# A minibinder for a CocE/NonD hydrolase domain

A phenylalanine on one of the target's β-strands sits among the nonpolar side chains that this 79-residue minibinder covers. The target is the C-terminal non-catalytic domain-containing protein of a Flavobacteriales CocE/NonD family hydrolase, possibly just one domain of it. All structures and binding effects here are computed and await experimental testing.

Target: MTDNPELVNESIQEKDNSLLFTTDTFEKDTELTGSFSASLNFSVNKKDCDIVAELYQLLPDGKYFLLSSYLNRASYAKDRSKRQLLTPGKKETIPVTGTPFVSKKIEKGSKLLLKIGVKKSPAWQINYGTGKDVSTETIEDAGAPMEIKWYNDSFIEIPLKK

Starting binder: ETFFEAVRDGTLDLDKPDQVIEFTRRNGALIPSADGNLRKVDDDEERLIFDFGLARRFIDEDDPSVRIDDDSLTLVIDF

Computed backbone of the complex, before any changes:
Amino acid sequence: MTDNPELVNESIQEKDNSLLFTTDTFEKDTELTGSFSASLNFSVNKKDCDIVAELYQLLPDGKYFLLSSYLNRASYAKDRSKRQLLTPGKKETIPVTGTPFVSKKIEKGSKLLLKIGVKKSPAWQINYGTGKDVSTETIEDAGAPMEIKWYNDSFIEIPLKK
Amino acid sequence: ETFFEAVRDGTLDLDKPDQVIEFTRRNGALIPSADGNLRKVDDDEERLIFDFGLARRFIDEDDPSVRIDDDSLTLVIDF
Repeated sequence: MTDNPELVNESIQEKDNSLLFTTDTFEKDTELTGSFSASLNFSVNKKDCDIVAELYQLLPDGKYFLLSSYLNRASYAKDRSKRQLLTPGKKETIPVTGTPFVSKKIEKGSKLLLKIGVKKSPAWQINYGTGKDVSTETIEDAGAPMEIKWYNDSFIEIPLKK
Repeated sequence: ETFFEAVRDGTLDLDKPDQVIEFTRRNGALIPSADGNLRKVDDDEERLIFDFGLARRFIDEDDPSVRIDDDSLTLVIDF
């Protein structure tokens, strides 16, 4: 089932809030079956942030297909029932597990794209990272630009079927 | 010889993207992480790893929203 291509293209074009990684072109049909996982090691100059990771297929015809995604509010990453704010500037580790299962053929000529960053979508409540109730934050709360530092010992694993 | 072994023993130079692309192409359609580590989860699965420390060499250094340091990548987000 294909996502709405206009919405997928719009997310890809949001480049000022994310890093974009891409593979080389697949030379053979390959099957992606499973859930991606990650170890995200980062610090941020705020007390909270909404971390997003999106895995796309760039199809041979140039269209994008959203394969899987991860969205989590960092202040709830350790305990979903209890908010624990970040300490600005302090390195944190978030293990990513339990992402949606995917079963998709990655046909020859495709690439995989990984977009990782902070959610900044009009269709989503924006977390400016002040640490207060996010529903009460406004653009005036944004303050200094958010600086999120991704450490080199971060990685993302994507399952491929033999 | 795996991608990871080639990087470790100096056969493959990560600062030469053409070598990385060529090595990846010779090992099939799979594109490993920048350190080339395909880590088996069990006997019938393989994983593609995006390793931030090695993959960062493919990020546009002229992007004003990204700062590249020895141990990290910093993304600057102005809401």

The binder's third and fifth strands pair with target strands, while its Phe50, Phe52 and Ala55 lie against that phenylalanine, Phe21. Each design is built on and compared with the current lead, initially the starting binder.

## Glutamine in place of Glu46

Binder Glu46, in the third strand, pairs its backbone with target Leu160 and rests against Lys162. Introducing glutamine leaves predicted affinity about the same, and the lead stands. The Lys162 contact goes but the backbone bond stays, suggesting that the charge matters little here.

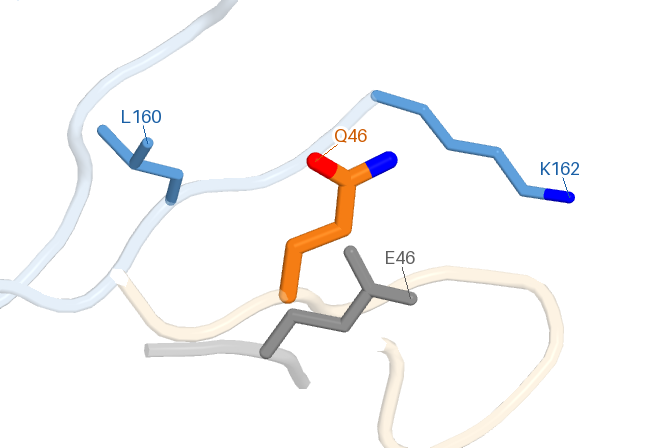
Glutamine (orange) in place of Glu46 (gray), with target Leu160 and Lys162 (blue). Only one of the repeated predictions is pictured each time, with dashes for its possible hydrogen bonds; only those that persist from model to model count as bonds in the text.

## Methionine in place of Thr74

Binder Thr74, in the fifth strand, touches target Glu147. Once methionine is introduced, predicted binding weakens, and the edit is dropped. The variant cannot be placed reliably, so its contacts are unknown. Threonine's branched side chain may support the strand better.

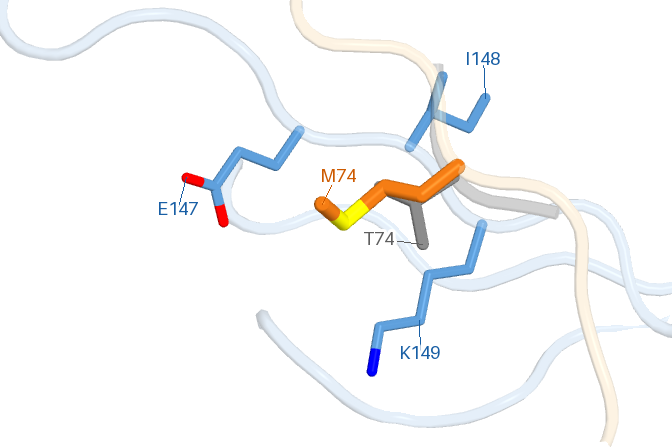
Methionine in place of Thr74, with target Glu147, Ile148 and Lys149.

## Asparagine in place of Ala29

Binder Ala29 lies in a loop without stable target contact. The asparagine variant is predicted to associate more readily and becomes the current lead. The binder shifts position, and Asn29 grazes target Glu14, Lys15 and Asp16. An amide suits such polar surroundings, though these faint contacts hardly explain the gain.

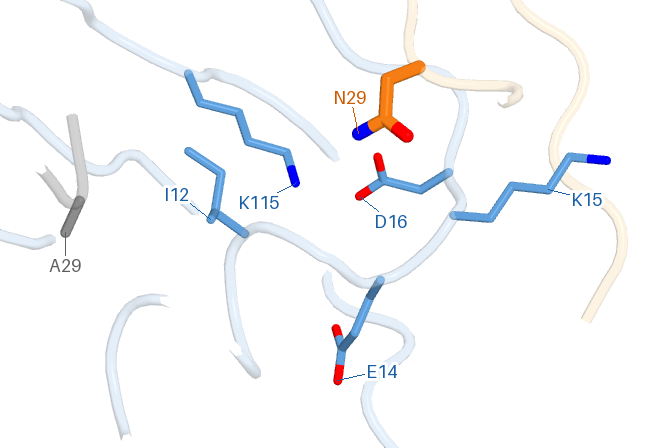
Asparagine in place of Ala29, the old binder overlaid on the new pose, near target Glu14, Lys15 and Asp16.

## Valine in place of Ile77

Binder Ile77, in the fifth strand, touches target Asn17 and Val118 and pairs with the Met146 backbone. The predicted result for valine is a loss, so isoleucine stays. Valine keeps the same partners but, being a carbon shorter, may fill the space less well.

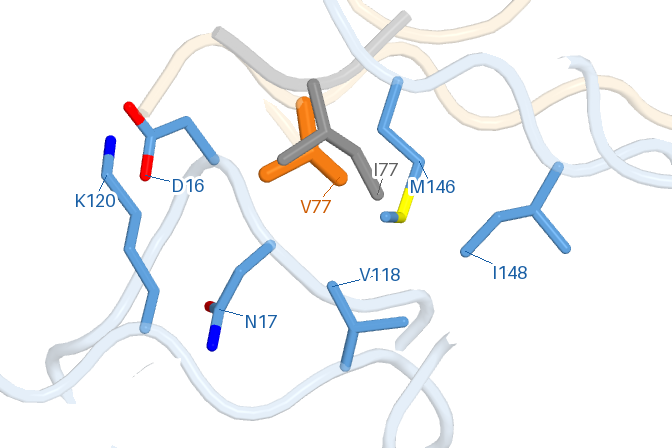
Valine in place of Ile77, with target Asn17, Val118 and Met146.

## Serine in place of Arg47, leucine in place of Phe52

Binder Arg47 forms a salt bridge with target Glu157, while helical Phe52 contacts Leu19, Phe21, Trp150 and residues 154–156. Introducing both edits lowers predicted affinity, and neither is kept. The binder shifts, Ser47 offers Glu157 a hydrogen bond instead, and Leu52 reaches only Phe21 and Ser154. Lost charge pairing, reduced nonpolar burial or both could be responsible.

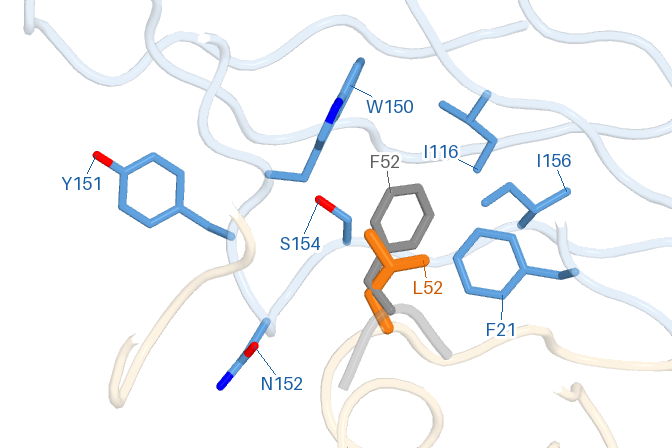
Leucine in place of Phe52, with target Phe21, Trp150 and Ser154.

## Serine in place of Gly36

Binder Gly36, in a loop, brushes target Thr22. With serine, modelled binding is neither tighter nor weaker, and the lead stands. Ser36 merely skims Thr23, so this position seems peripheral.

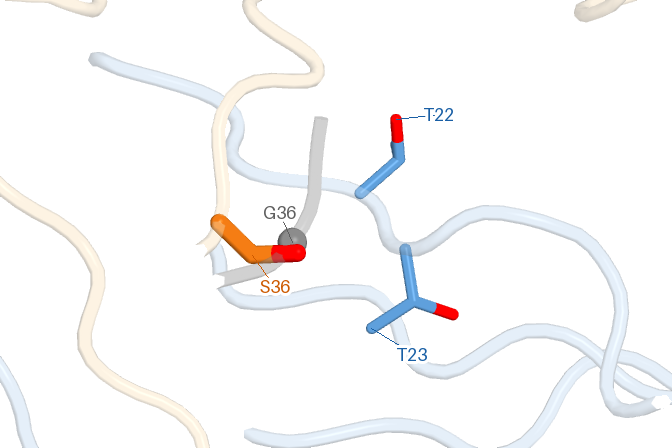
Serine in place of Gly36, with target Thr22 and Thr23.

## Leucine in place of Pro32, arginine in place of Glu45

Binder Pro32, in the first strand, lightly touches target Ser18, Leu19 and Leu20. Binder Glu45 just reaches Leu160. This variant is expected to bind more readily and becomes the current lead.

Leu32 lies against target Leu19 and Phe21 and forms a backbone hydrogen bond with Leu20, while Arg45 remains marginal. Replacing proline frees a backbone NH and may ease strand pairing, but neither edit is tested alone.

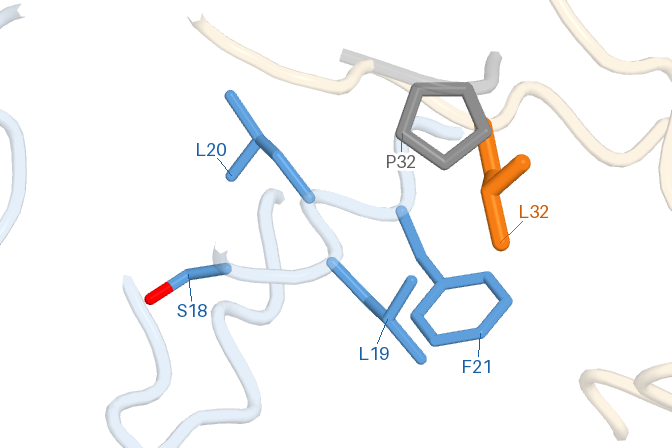
Leucine in place of Pro32, with target Leu19, Leu20 and Phe21.

## Tryptophan in place of Thr74

Binder Thr74 now rests against target Lys149. The computed verdict on tryptophan is a loss, so threonine stays. The ring spans Glu147 and Lys149, but binder Arg67 loses its salt bridge to Glu147. Together with the methionine result, this suggests that large, greasy side chains fit poorly between these charges.

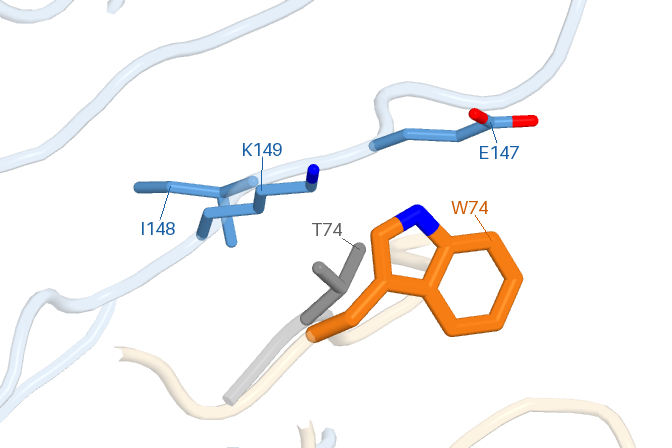
Tryptophan in place of Thr74, with target Glu147 and Lys149.

## Phenylalanine in place of Leu32, lysine in place of Arg47

Binder Leu32 contacts target Leu19, Phe21 and the Leu20 backbone, and binder Arg47 pairs with Glu157. Introducing both edits roughly preserves predicted affinity, leaving the lead unchanged. Phe32 touches only Leu20, without the backbone bond, so that bond appears dispensable. Lys47 keeps the salt bridge, suggesting that either positive side chain can serve.

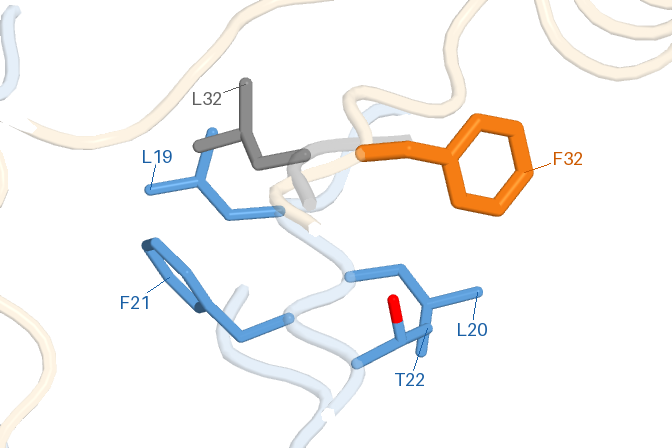
Phenylalanine in place of Leu32, with target Leu19, Leu20 and Phe21.

## Threonine in place of Asp51

Binder Asp51, in a loop, skims target Asn152, Ser154 and Phe155. Once threonine is introduced, predicted binding hardly moves, and the edit is not adopted. Thr51 touches Asp153 while a few contacts elsewhere come and go, perhaps cancelling out.

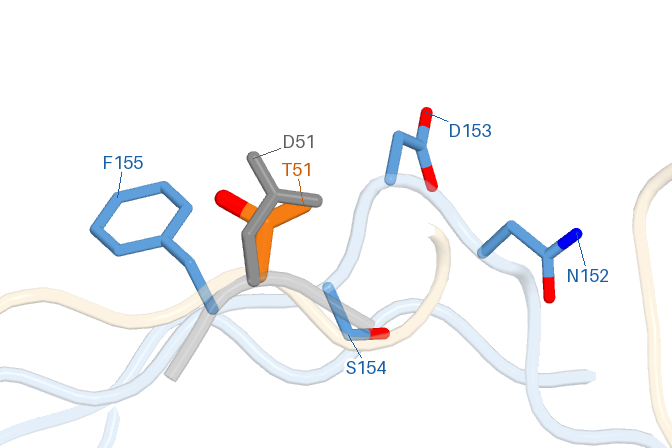
Threonine in place of Asp51, with target residues Asn152 through Phe155.

## Glutamine in place of Glu46

Binder Glu46 still pairs with the target Leu160 backbone and now forms a salt bridge with Lys162. The glutamine variant is predicted to associate more readily and becomes the current lead.

The strand pairing slides: Gln46 bonds to target Ile158, and binder Asp44 and Asp43 gain backbone bonds to Leu160 and Lys162. Giving up the salt bridge may permit this longer pairing. The same edit was neutral earlier, so its effect evidently depends on the intervening edits.

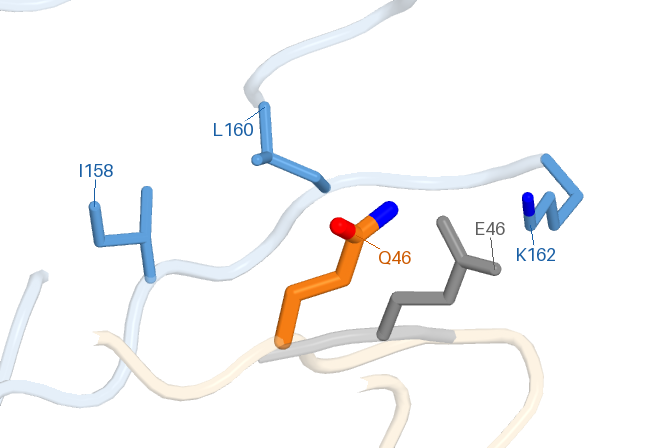
Glutamine in place of Glu46, the old binder overlaid on the new pose, with target Ile158, Leu160 and Lys162.

## Isoleucine in place of Leu73, methionine in place of Phe79

Binder Leu73 pairs with the target Trp150 backbone, and terminal Phe79 nestles among Lys120, Ile126, Tyr128 and Met146. The predicted result is essentially no change, so the lead stands. Ile73 adds packing against Leu19 and Trp150, while Met79 trades Ile126 for Val118. Both remain nonpolar and may be tolerated, or their effects may offset each other.

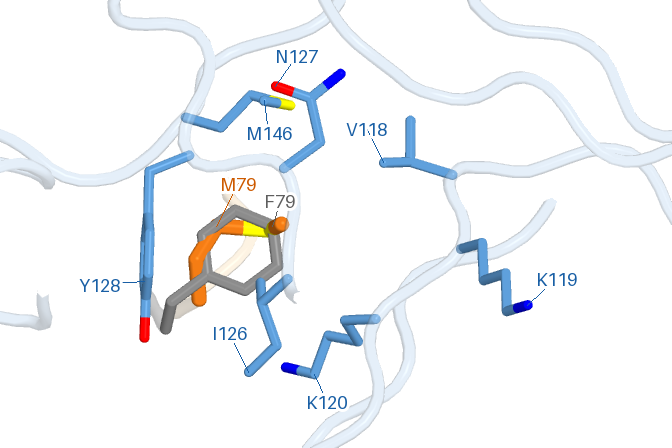
Methionine in place of Phe79, with target Val118, Lys120, Ile126, Tyr128 and Met146.

## Alanine in place of Leu14

Binder Leu14, in a loop, only grazes target Thr22, Leu58 and Leu113. Introducing alanine reduces predicted affinity, so leucine stays. Ala14 makes no lasting contact, and in the binder's first helix, Phe3 leaves target Leu20 and Leu113 while Phe4 trades Tyr56 for Leu113. Leucine may help hold that helix in position.

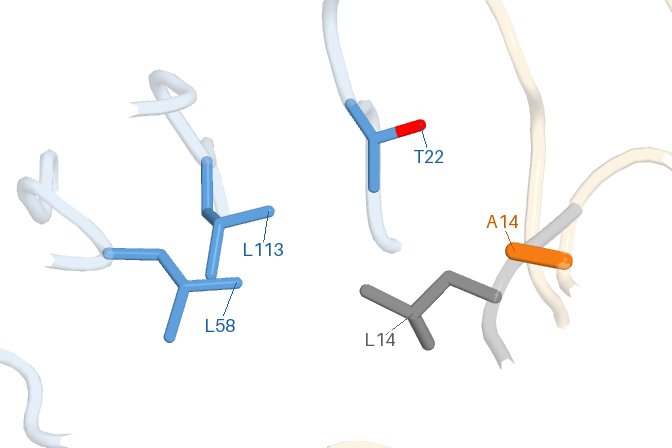
Alanine in place of Leu14, with target Thr22, Leu58 and Leu113.

## Tryptophan in place of Phe50

Binder Phe50, in a loop, contacts target Phe21, Ile116, Ser154 and Phe155, with a backbone bond to Ser154. With tryptophan, modelled binding is weaker, and the edit is dropped. The larger ring reaches further, to Leu19, Leu40 and Trp150, but the backbone bond disappears. Its bulk may pull the loop out of alignment.

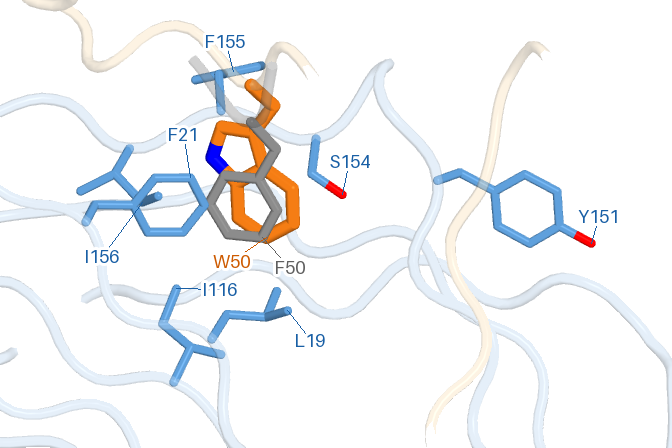
Tryptophan in place of Phe50, with target Leu19, Phe21, Ile116 and Ser154.

## Tryptophan in place of Arg47 and of Phe79

Binder Arg47 touches target Phe155 and pairs with Glu157, while binder Phe79 sits among Lys120, Ile126, Tyr128 and Met146. This variant is expected to bind less readily, so the lead stands. Trp47 forfeits the salt bridge, Trp79 adds Val118 and Ala142, and binder Asp43 and Phe50 lose backbone bonds. The lost charge is a plausible cause, but the edits cannot be separated.

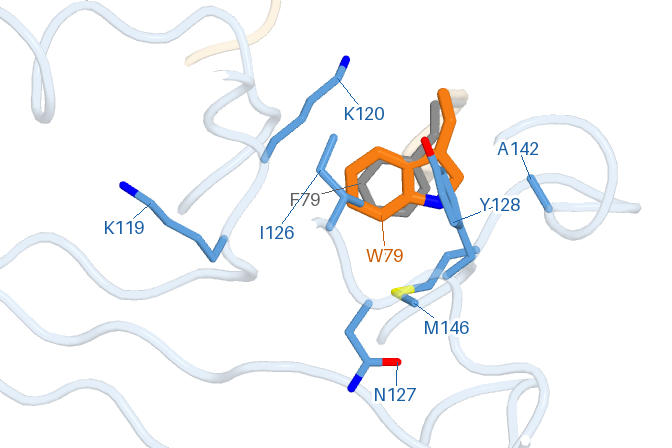
Tryptophan in place of Phe79, with target Lys120, Ile126, Tyr128, Ala142 and Met146.

## What the predictions favor

The best design carries Asn29, Leu32, Arg45 and Gln46. It is predicted to bind far better than the starting binder, through a confidently modelled interface.

Final binder: ETFFEAVRDGTLDLDKPDQVIEFTRRNGNLILSADGNLRKVDDDRQRLIFDFGLARRFIDEDDPSVRIDDDSLTLVIDF

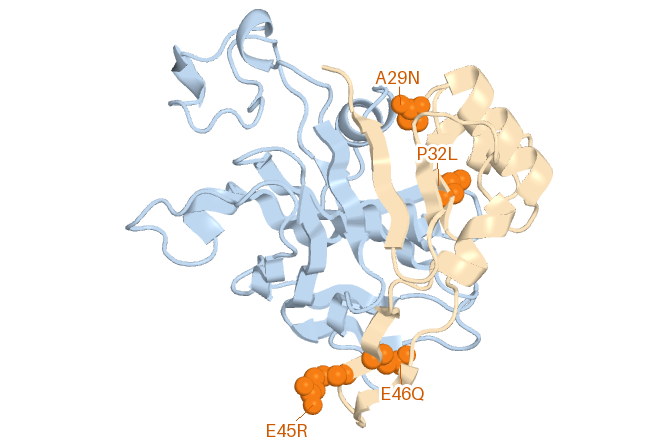
The final complex, with the target pale blue, the binder pale orange and the changed side chains as orange spheres.

The predictions favor a binder that pairs its backbone with the target's strands: binder residues 31 and 33 with target Ser18 and Leu20, 43–50 with the stretch from Ser154 to Lys162, and 71–77 with Met146 to Asn152. In this setting, neutral glutamine at 46 and asparagine at 29 are preferred, and leucine at 32 works alongside arginine at 45.

Nonpolar side chains fill the spaces between. Binder Phe50 and Phe52 cover target Phe21, Ile77 meets Val118, and Phe79 lies by Tyr128. Phe3, Phe4 and Val7 cover the patch around target Tyr56, Leu58 and Leu113, apparently supported by binder Leu14. Positive charges face the target's acids, with Arg45 and Arg47 at Glu157 and Arg67 at Glu147.

The models argue against shrinking binder Leu14 or Ile77 and against enlarging Thr74 or Phe50. Removing the charge at 47 or the ring at 52 also looks risky, although that evidence comes only from paired edits.